# Antibody mutations against a DUF5753 domain-containing protein

The target was a DUF5753 domain-containing protein from Bacteroidota.

Target sequence: MAASDAVLEIPVTYRGEELVFPAQVLMTGYTHKIQVDIDGQFIMFEPDEERNYRAVLDQAQLEKGARIDIELLQAIARVLESVVK

Starting antibody Fv, numbered sequentially along each chain: VH: EVQLVQSGAEVKKPGASVKVSCKASGYTFTNYGLHWVRQAPGQGLEWIGGIIPLFDFTKYRQKFQGRVTMTADTSTSTVYMELSSLRSEDTAVYYCARVGYNEDTNRYLHALGVWGQGTLVTVSS VL: DVQVTQSPSSLSASVGDRVTITCRSSQSISFYGGEPKVSWYLHKPGKAPQLLIYETSNRASGVPDRFSGSGSGTDFTLTISSLQPEDFATYYCMQHHSATNTFGQGTKVEIK

Backbone model:
Amino acid sequence: MAASDAVLEIPVTYRGEELVFPAQVLMTGYTHKIQVDIDGQFIMFEPDEERNYRAVLDQAQLEKGARIDIELLQAIARVLESVVK
Amino acid sequence: EVQLVQSGAEVKKPGASVKVSCKASGYTFTNYGLHWVRQAPGQGLEWIGGIIPLFDFTKYRQKFQGRVTMTADTSTSTVYMELSSLRSEDTAVYYCARVGYNEDTNRYLHALGVWGQGTLVTVSS
Amino acid sequence: DVQVTQSPSSLSASVGDRVTITCRSSQSISFYGGEPKVSWYLHKPGKAPQLLIYETSNRASGVPDRFSGSGSGTDFTLTISSLQPEDFATYYCMQHHSATNTFGQGTKVEIK
């Protein structure tokens, strides 16, 4: 009954560096989202119908000076997809 | 509730290998990094490497690259660390440890919150 | 490789003293622009290490409030506001970088 552990660590290779990001699975009605902690900036990843993930950034995150590189977000998405498929 | 229970002490000769086990319980084994840290007599703590079973991901301190192998058996929730070509300097207590987490903030980070009891490995001629 | 240096290597103090231990990293560790962080551990002979502080300043569960951590960039501090007899131990900082972890060399605290 209790869901499996909702947290995981995500290893990612980005520009030749191996990084590890904590993440949390959030259940939202009929689906889930994965919130990834990138140095205290929480980025939501959402699956589509084919189980591909994409980052969802709100307006405030886009306006912050601490911009997150799209290449990093894509690398995270690929790792997430490797365990779902 | 989270527990890490390690295999017993080992005595080895130089040139041999040792394989230490760490059995985990009380959490979703595959999701968390499990790390190995050692302390030689009179020395400080030394990180050896870590493994995240879900992704078949390992990372080793460069000093140990080529001599250490970490593997996981998800069916028994057990991680193994094998250290080869042993030398007297490898005499140490070897600990496994899992990243910790703060329930109030749902934050884990690169901190080692849960530790095994340690395994003494003695390398002597 | 990241190098992590603690200061002092050892100290002696009396019960009730304020003790400060510092930890310095050879580089800021965030490859992608984040704030570097350290964790602090207590280690007594014959026992496993115990996490005291994570993310630079947060006390782990069950850790007395006399322990506090601070710092930023490459410089970090563990403070024991009023040293107690049970605080005799060796203290380590640890820093994470590129999926690796590096411990400082340790600070031995002796109580007179």

Nothing here was measured: all structures and binding effects were computational predictions.

## Light Phe31 to Pro and Ser98 to Asn

This pair was predicted to be neutral for binding. Proline touched the same target residues as phenylalanine had: Tyr14, Glu17 and Leu19. Asparagine kept serine's hydrogen bond to target Glu17 and added packing there and on Leu19, with no net benefit.

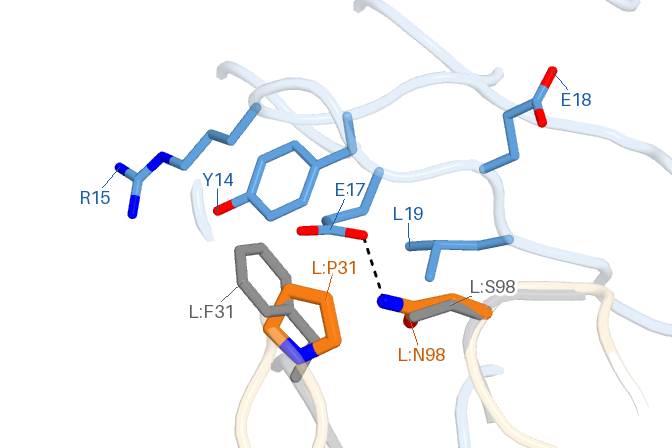
Light Phe31 to Pro and Ser98 to Asn near target Tyr14, Glu17 and Leu19, with old side chains gray, new ones orange and target residues blue. The close-ups each come from a single predicted structure, whose polar contacts are dashed; a bond that most other predictions lack is treated as absent in the text.

## Heavy Phe57 to Ile and light Gly34 to Lys

Compared with the best design so far, this candidate showed a large loss of predicted affinity. Heavy Phe57 had rested against target Pro11 and Glu18, while light Gly34 grazed target Asp39. The candidate could not be placed reliably. Losing an aromatic ring against proline may have hurt, but neither mutation was tested alone.

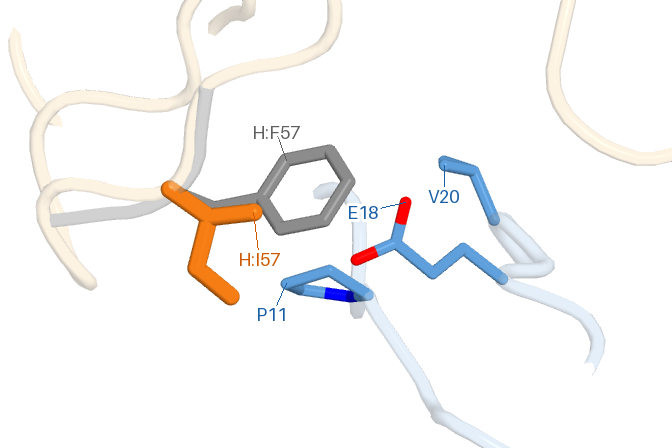
Heavy Phe57 to Ile, overlaid on the earlier pose, near target Pro11 and Glu18.

## Light Gly34 to Asn and Ala99 to Val

The computed outcome was a loss, with no dependable pose. Light Ala99 had formed a backbone-to-backbone hydrogen bond with target Glu18. Branched valine may have crowded that pairing, or CDR-L1 may have missed its flexible glycine.

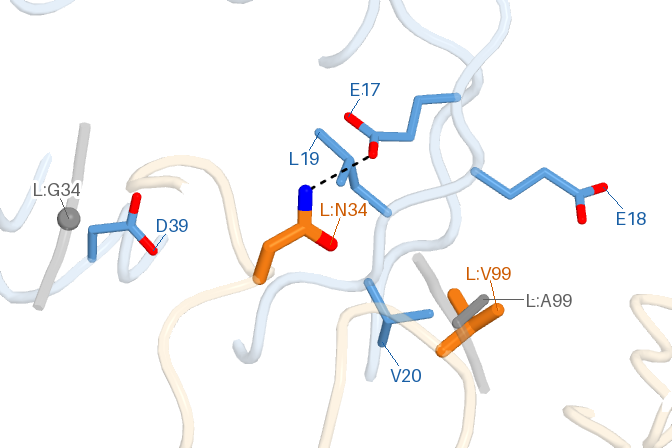
Light Gly34 to Asn and Ala99 to Val, with target Glu18 and Asp39.

## Heavy Thr28 to Tyr

With this CDR-H1 mutation, the antibody was predicted to be a far poorer binder. Threonine had only brushed target Asp5, and the new pose was uncertain, so the contacts did not explain the drop.

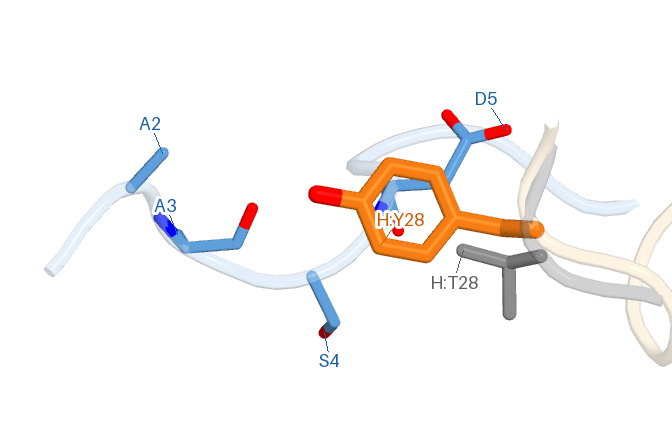
Heavy Thr28 to Tyr, overlaid on the earlier pose, near target Ser4 and Asp5.

## Heavy Lys59 to Arg

When arginine was introduced, modelled binding weakened. Lysine had made a salt bridge from CDR-H2 to target Glu18. Arginine preserved the charge but gave no trustworthy pose, suggesting that shape mattered too.

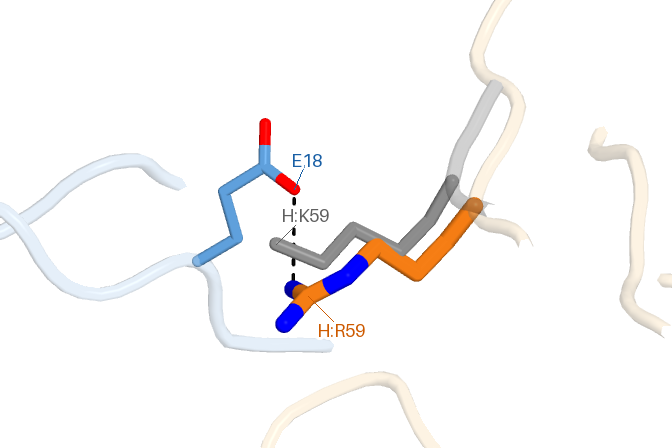
Heavy Lys59 to Arg beside target Glu18.

## Light Ser98 to Asn

Evaluated alone, this CDR-L3 mutation was predicted to be neutral. The pose shifted, but the new amide hydrogen-bonded to target Glu17 as serine's hydroxyl had.

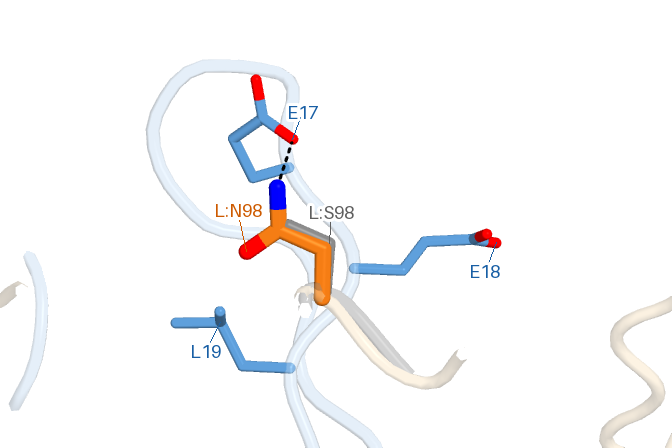
Light Ser98 to Asn beside target Glu17.

## Heavy Ile52 to Glu and light Ala99 to Arg

This candidate lost predicted affinity, and its placement was unclear. Heavy Ile52 had packed against target Glu9, Pro11 and Val20, where an added negative charge could face both repulsion and burial. Arginine might also have crowded the backbone pairing with target Glu18.

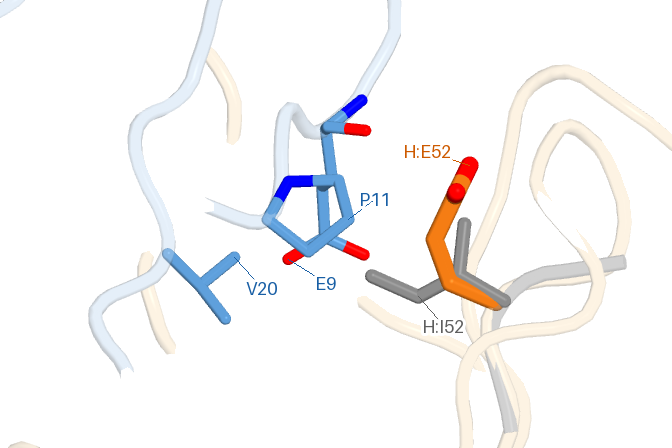
Heavy Ile52 to Glu, overlaid on the earlier pose, near target Glu9, Pro11 and Val20.

## Light Ser98 to Ile

The predicted result was weaker binding, without a reliable pose. Isoleucine's side chain could not replace serine's hydrogen bond to target Glu17, which may have mattered in this version of the interface.

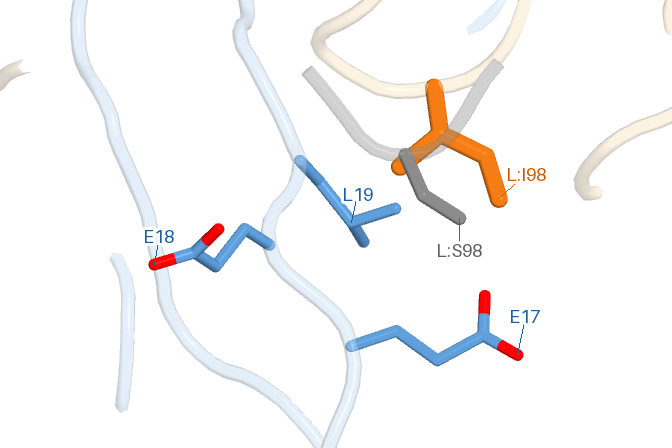
Light Ser98 to Ile near target Glu17 and Leu19.

## Heavy Tyr108 to Trp and light Tyr32 to Leu

With both installed, the antibody was predicted to be a far better binder, and the pair was carried forward. In CDR-H3, tyrosine had leaned on target Pro22. Tryptophan also reached Leu8, Glu9, Val20 and Phe21, and hydrogen-bonded to the Leu8 backbone.

In CDR-L1, leucine kept tyrosine's contacts with target Asp39 and Leu72, and exchanged Ile38 for Tyr14, Leu19 and Phe21. Fuller burial of these largely hydrophobic surfaces probably helped, though the credit could not be divided.

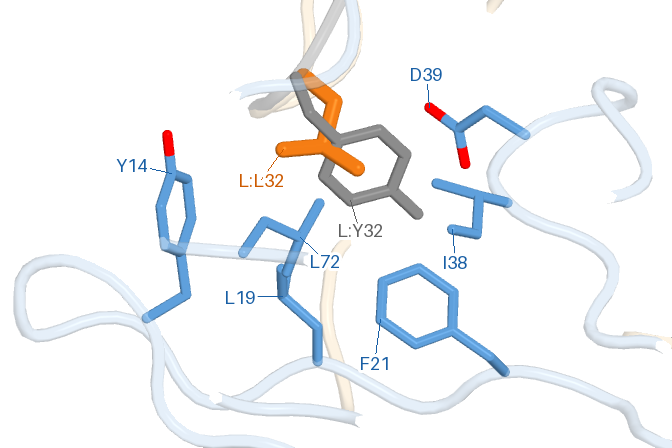
Light Tyr32 to Leu among target Tyr14, Leu19, Phe21 and Leu72.

## Light Ser30 to Arg

Introducing this mutation into the new best design weakened predicted binding. Serine had hydrogen-bonded to target Asp39, whereas arginine found no lasting partner despite its complementary charge. A short donor apparently suited the spacing better.

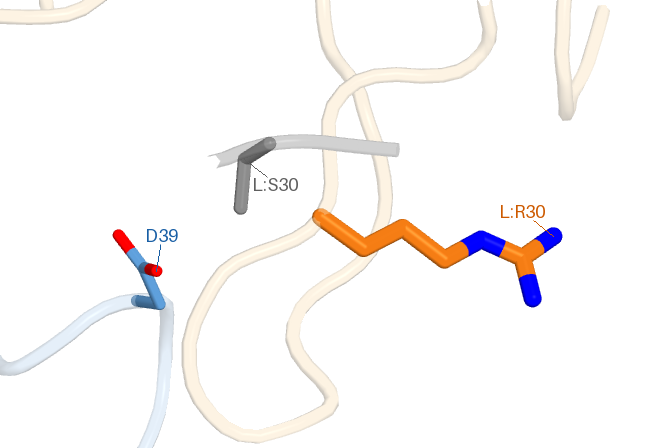
Light Ser30 to Arg near target Asp39.

## Heavy Tyr32 to Phe

The prediction for removing this hydroxyl was neutral. The ring stayed against target Val7, and packing on target Ser4 replaced a hydrogen bond to its backbone. Heavy Thr28 gained a bond to that serine, perhaps compensating.

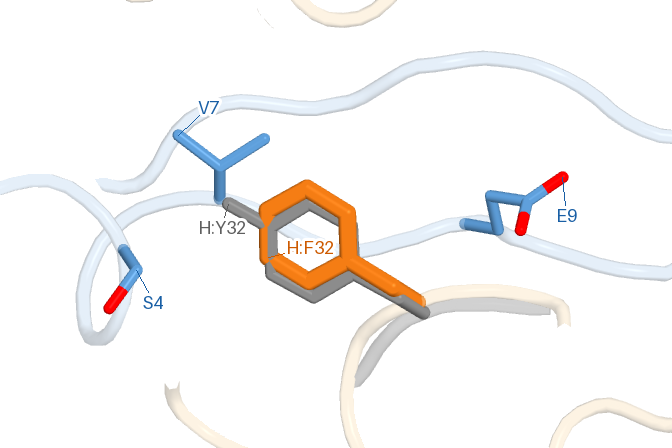
Heavy Tyr32 to Phe near target Ser4 and Val7.

## Heavy Val99 to Ser

Against the best design so far, this CDR-H3 mutation gained predicted affinity and was kept. Valine had merely pressed against target Glu9, while serine hydrogen-bonded to it. A carboxylate at an interface gives up contact with water, so a polar neighbor plausibly eased that cost.

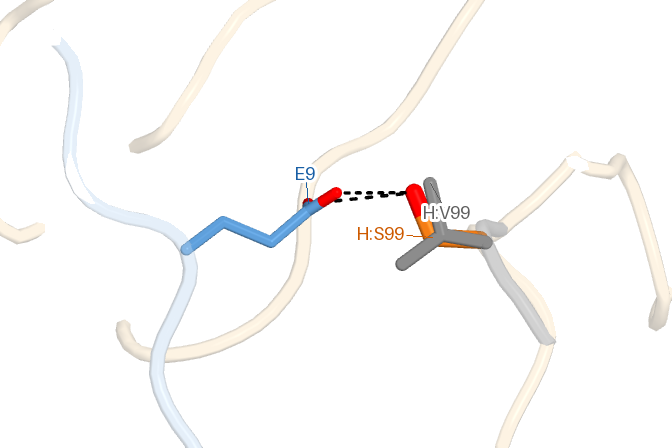
Heavy Val99 to Ser beside target Glu9.

## Heavy Trp108 to Ile

The computed outcome was an improvement, and isoleucine was carried forward. Tryptophan had by then been lying against target Val7, Glu9 and Pro22; isoleucine lay along Val7, Leu8 and Glu9. Heavy Asn106 gained a hydrogen bond and packing with target Gln24, while CDR-H1 lost bonds to target Ser4 and Asp5. The smaller hydrophobic side chain may have let CDR-H3 settle more comfortably.

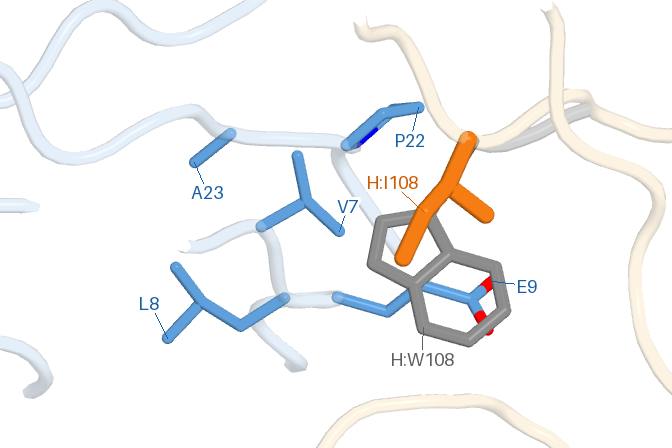
Heavy Trp108 to Ile near target Val7, Leu8, Glu9 and Pro22.

## Light Ser98 to Ile, revisited

This time, isoleucine gave a binder predicted to be about equivalent. It packed against target Glu17 and Leu19, but the hydrogen bond to Glu17 disappeared, as did light Ala99's backbone bond to target Glu18. The mutations kept since its earlier test may have made those bonds less important.

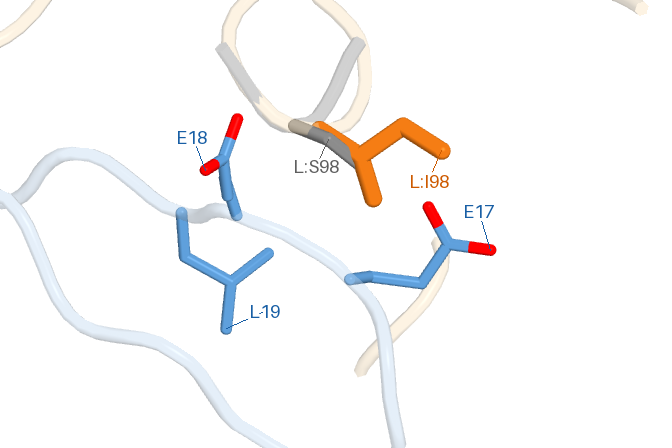
Light Ser98 to Ile beside target Glu17, Glu18 and Leu19.

## Light Gly34 to Arg

Adding arginine left modelled binding essentially unchanged. Glycine had no consistent contact, whereas arginine touched target Asp39 and Gln41 and hydrogen-bonded to the Asp39 backbone. The cost of immobilizing a long side chain may have cancelled the gain.

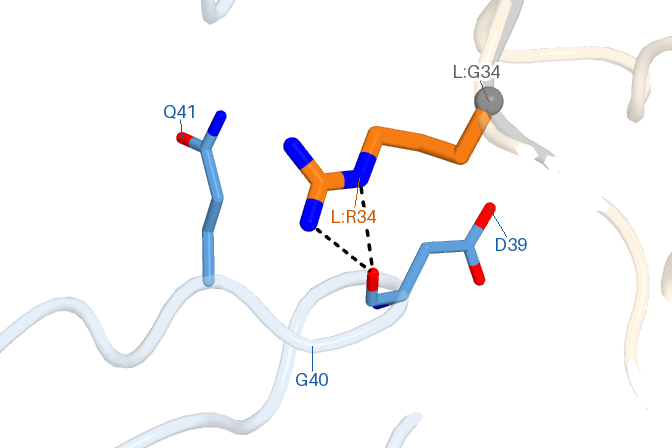
Light Gly34 to Arg near target Asp39 and Gln41.

## Light Ser98 to Gly

Removing this side chain was predicted to be neutral. Glycine gave up the hydrogen bond to target Glu17 and only skimmed Glu18, Leu19 and Val20, again suggesting that the bond had become dispensable.

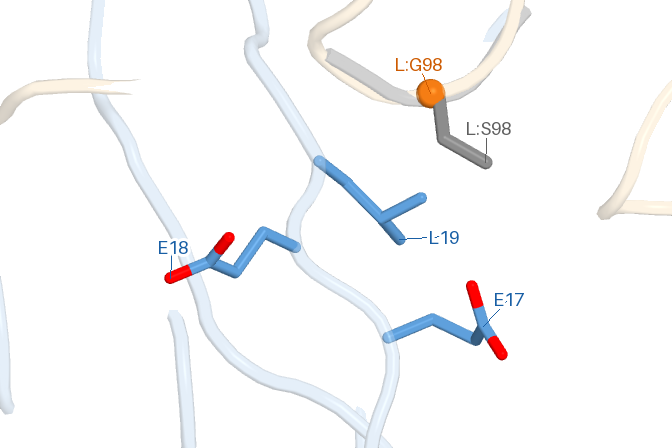
Light Ser98 to Gly near target Glu17, Glu18 and Leu19.

## Heavy Phe55 to Trp and Arg107 to Asn

This candidate showed about the same predicted affinity as the best design so far. Tryptophan still covered target Ile10, Pro11, Val79 and Val83, trading contact with Leu8 for a bond to the Glu9 backbone. Asparagine hydrogen-bonded to target Asp37, where arginine had engaged Gln35. The exchanges seemed to balance.

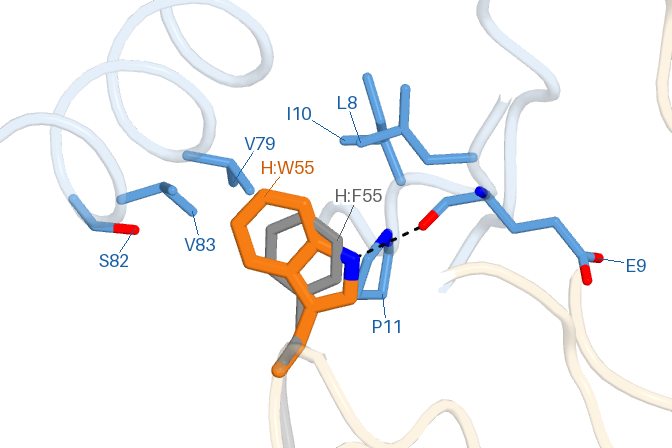
Heavy Phe55 to Trp among target Ile10, Pro11, Val79 and Val83.

## Heavy Ser99 to Asn and light Ser98 to Asn

The predicted outcome was essentially no change, so neither was kept. Light Asn98 maintained the hydrogen bond to target Glu17 and touched Leu19. Heavy Asn99 contacted target Glu9 without serine's bond, hinting that polarity mattered more there than that particular bond, although the paired mutation blurred the comparison.

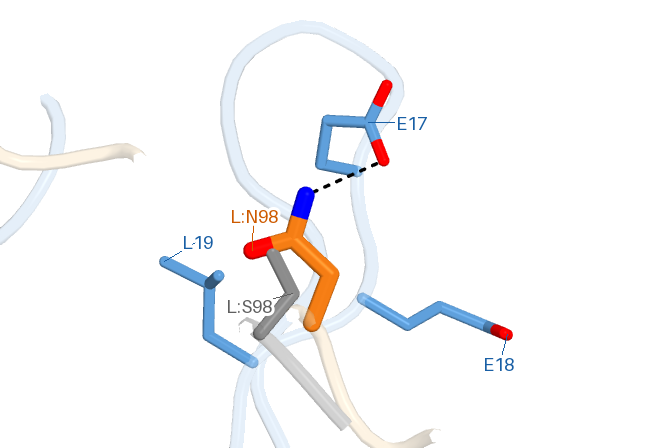
Light Ser98 to Asn near target Glu17 and Leu19.

## The final design and what the predictions favored

The best design overall carried heavy Val99 to Ser, heavy Tyr108 to Ile (by way of Trp) and light Tyr32 to Leu. It had a confidently modelled interface and was predicted to bind far better than the start.

Final sequence: VH: EVQLVQSGAEVKKPGASVKVSCKASGYTFTNYGLHWVRQAPGQGLEWIGGIIPLFDFTKYRQKFQGRVTMTADTSTSTVYMELSSLRSEDTAVYYCARSGYNEDTNRILHALGVWGQGTLVTVSS VL: DVQVTQSPSSLSASVGDRVTITCRSSQSISFLGGEPKVSWYLHKPGKAPQLLIYETSNRASGVPDRFSGSGSGTDFTLTISSLQPEDFATYYCMQHHSATNTFGQGTKVEIK

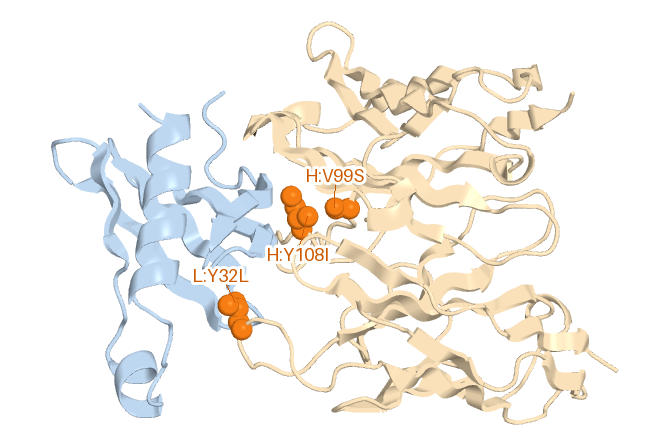
The final complex, with the target pale blue, the binder pale orange and side chains that differ from the start as orange spheres.

The predictions favored hydrophobic cover for the target's strands and polar partners for its acidic residues. Along target Val7 to Pro11, that meant isoleucine over tryptophan at heavy 108 and a small polar residue at heavy 99, facing target Glu9. Heavy Asn31 and Gly33 supplied hydrogen bonds, while heavy Ile52 and aromatic rings at heavy 55 and 57 supplied packing.

In the light chain, the favored design set nonpolar residues at 31 and 32 against target Tyr14 and Leu19, and a short donor at 30 against target Asp39. Light Ala99 and heavy Lys59 held target Glu18. Light 98 tolerated varied side chains once the rest of the interface had improved.

The predictions argued against tyrosine at heavy 28 and against arginine at heavy 59 or light 30, even with an acidic partner nearby. Less certainly, because those mutations came in pairs, they discouraged an acid at heavy 52, losing the ring at heavy 57 and adding bulk at light 99.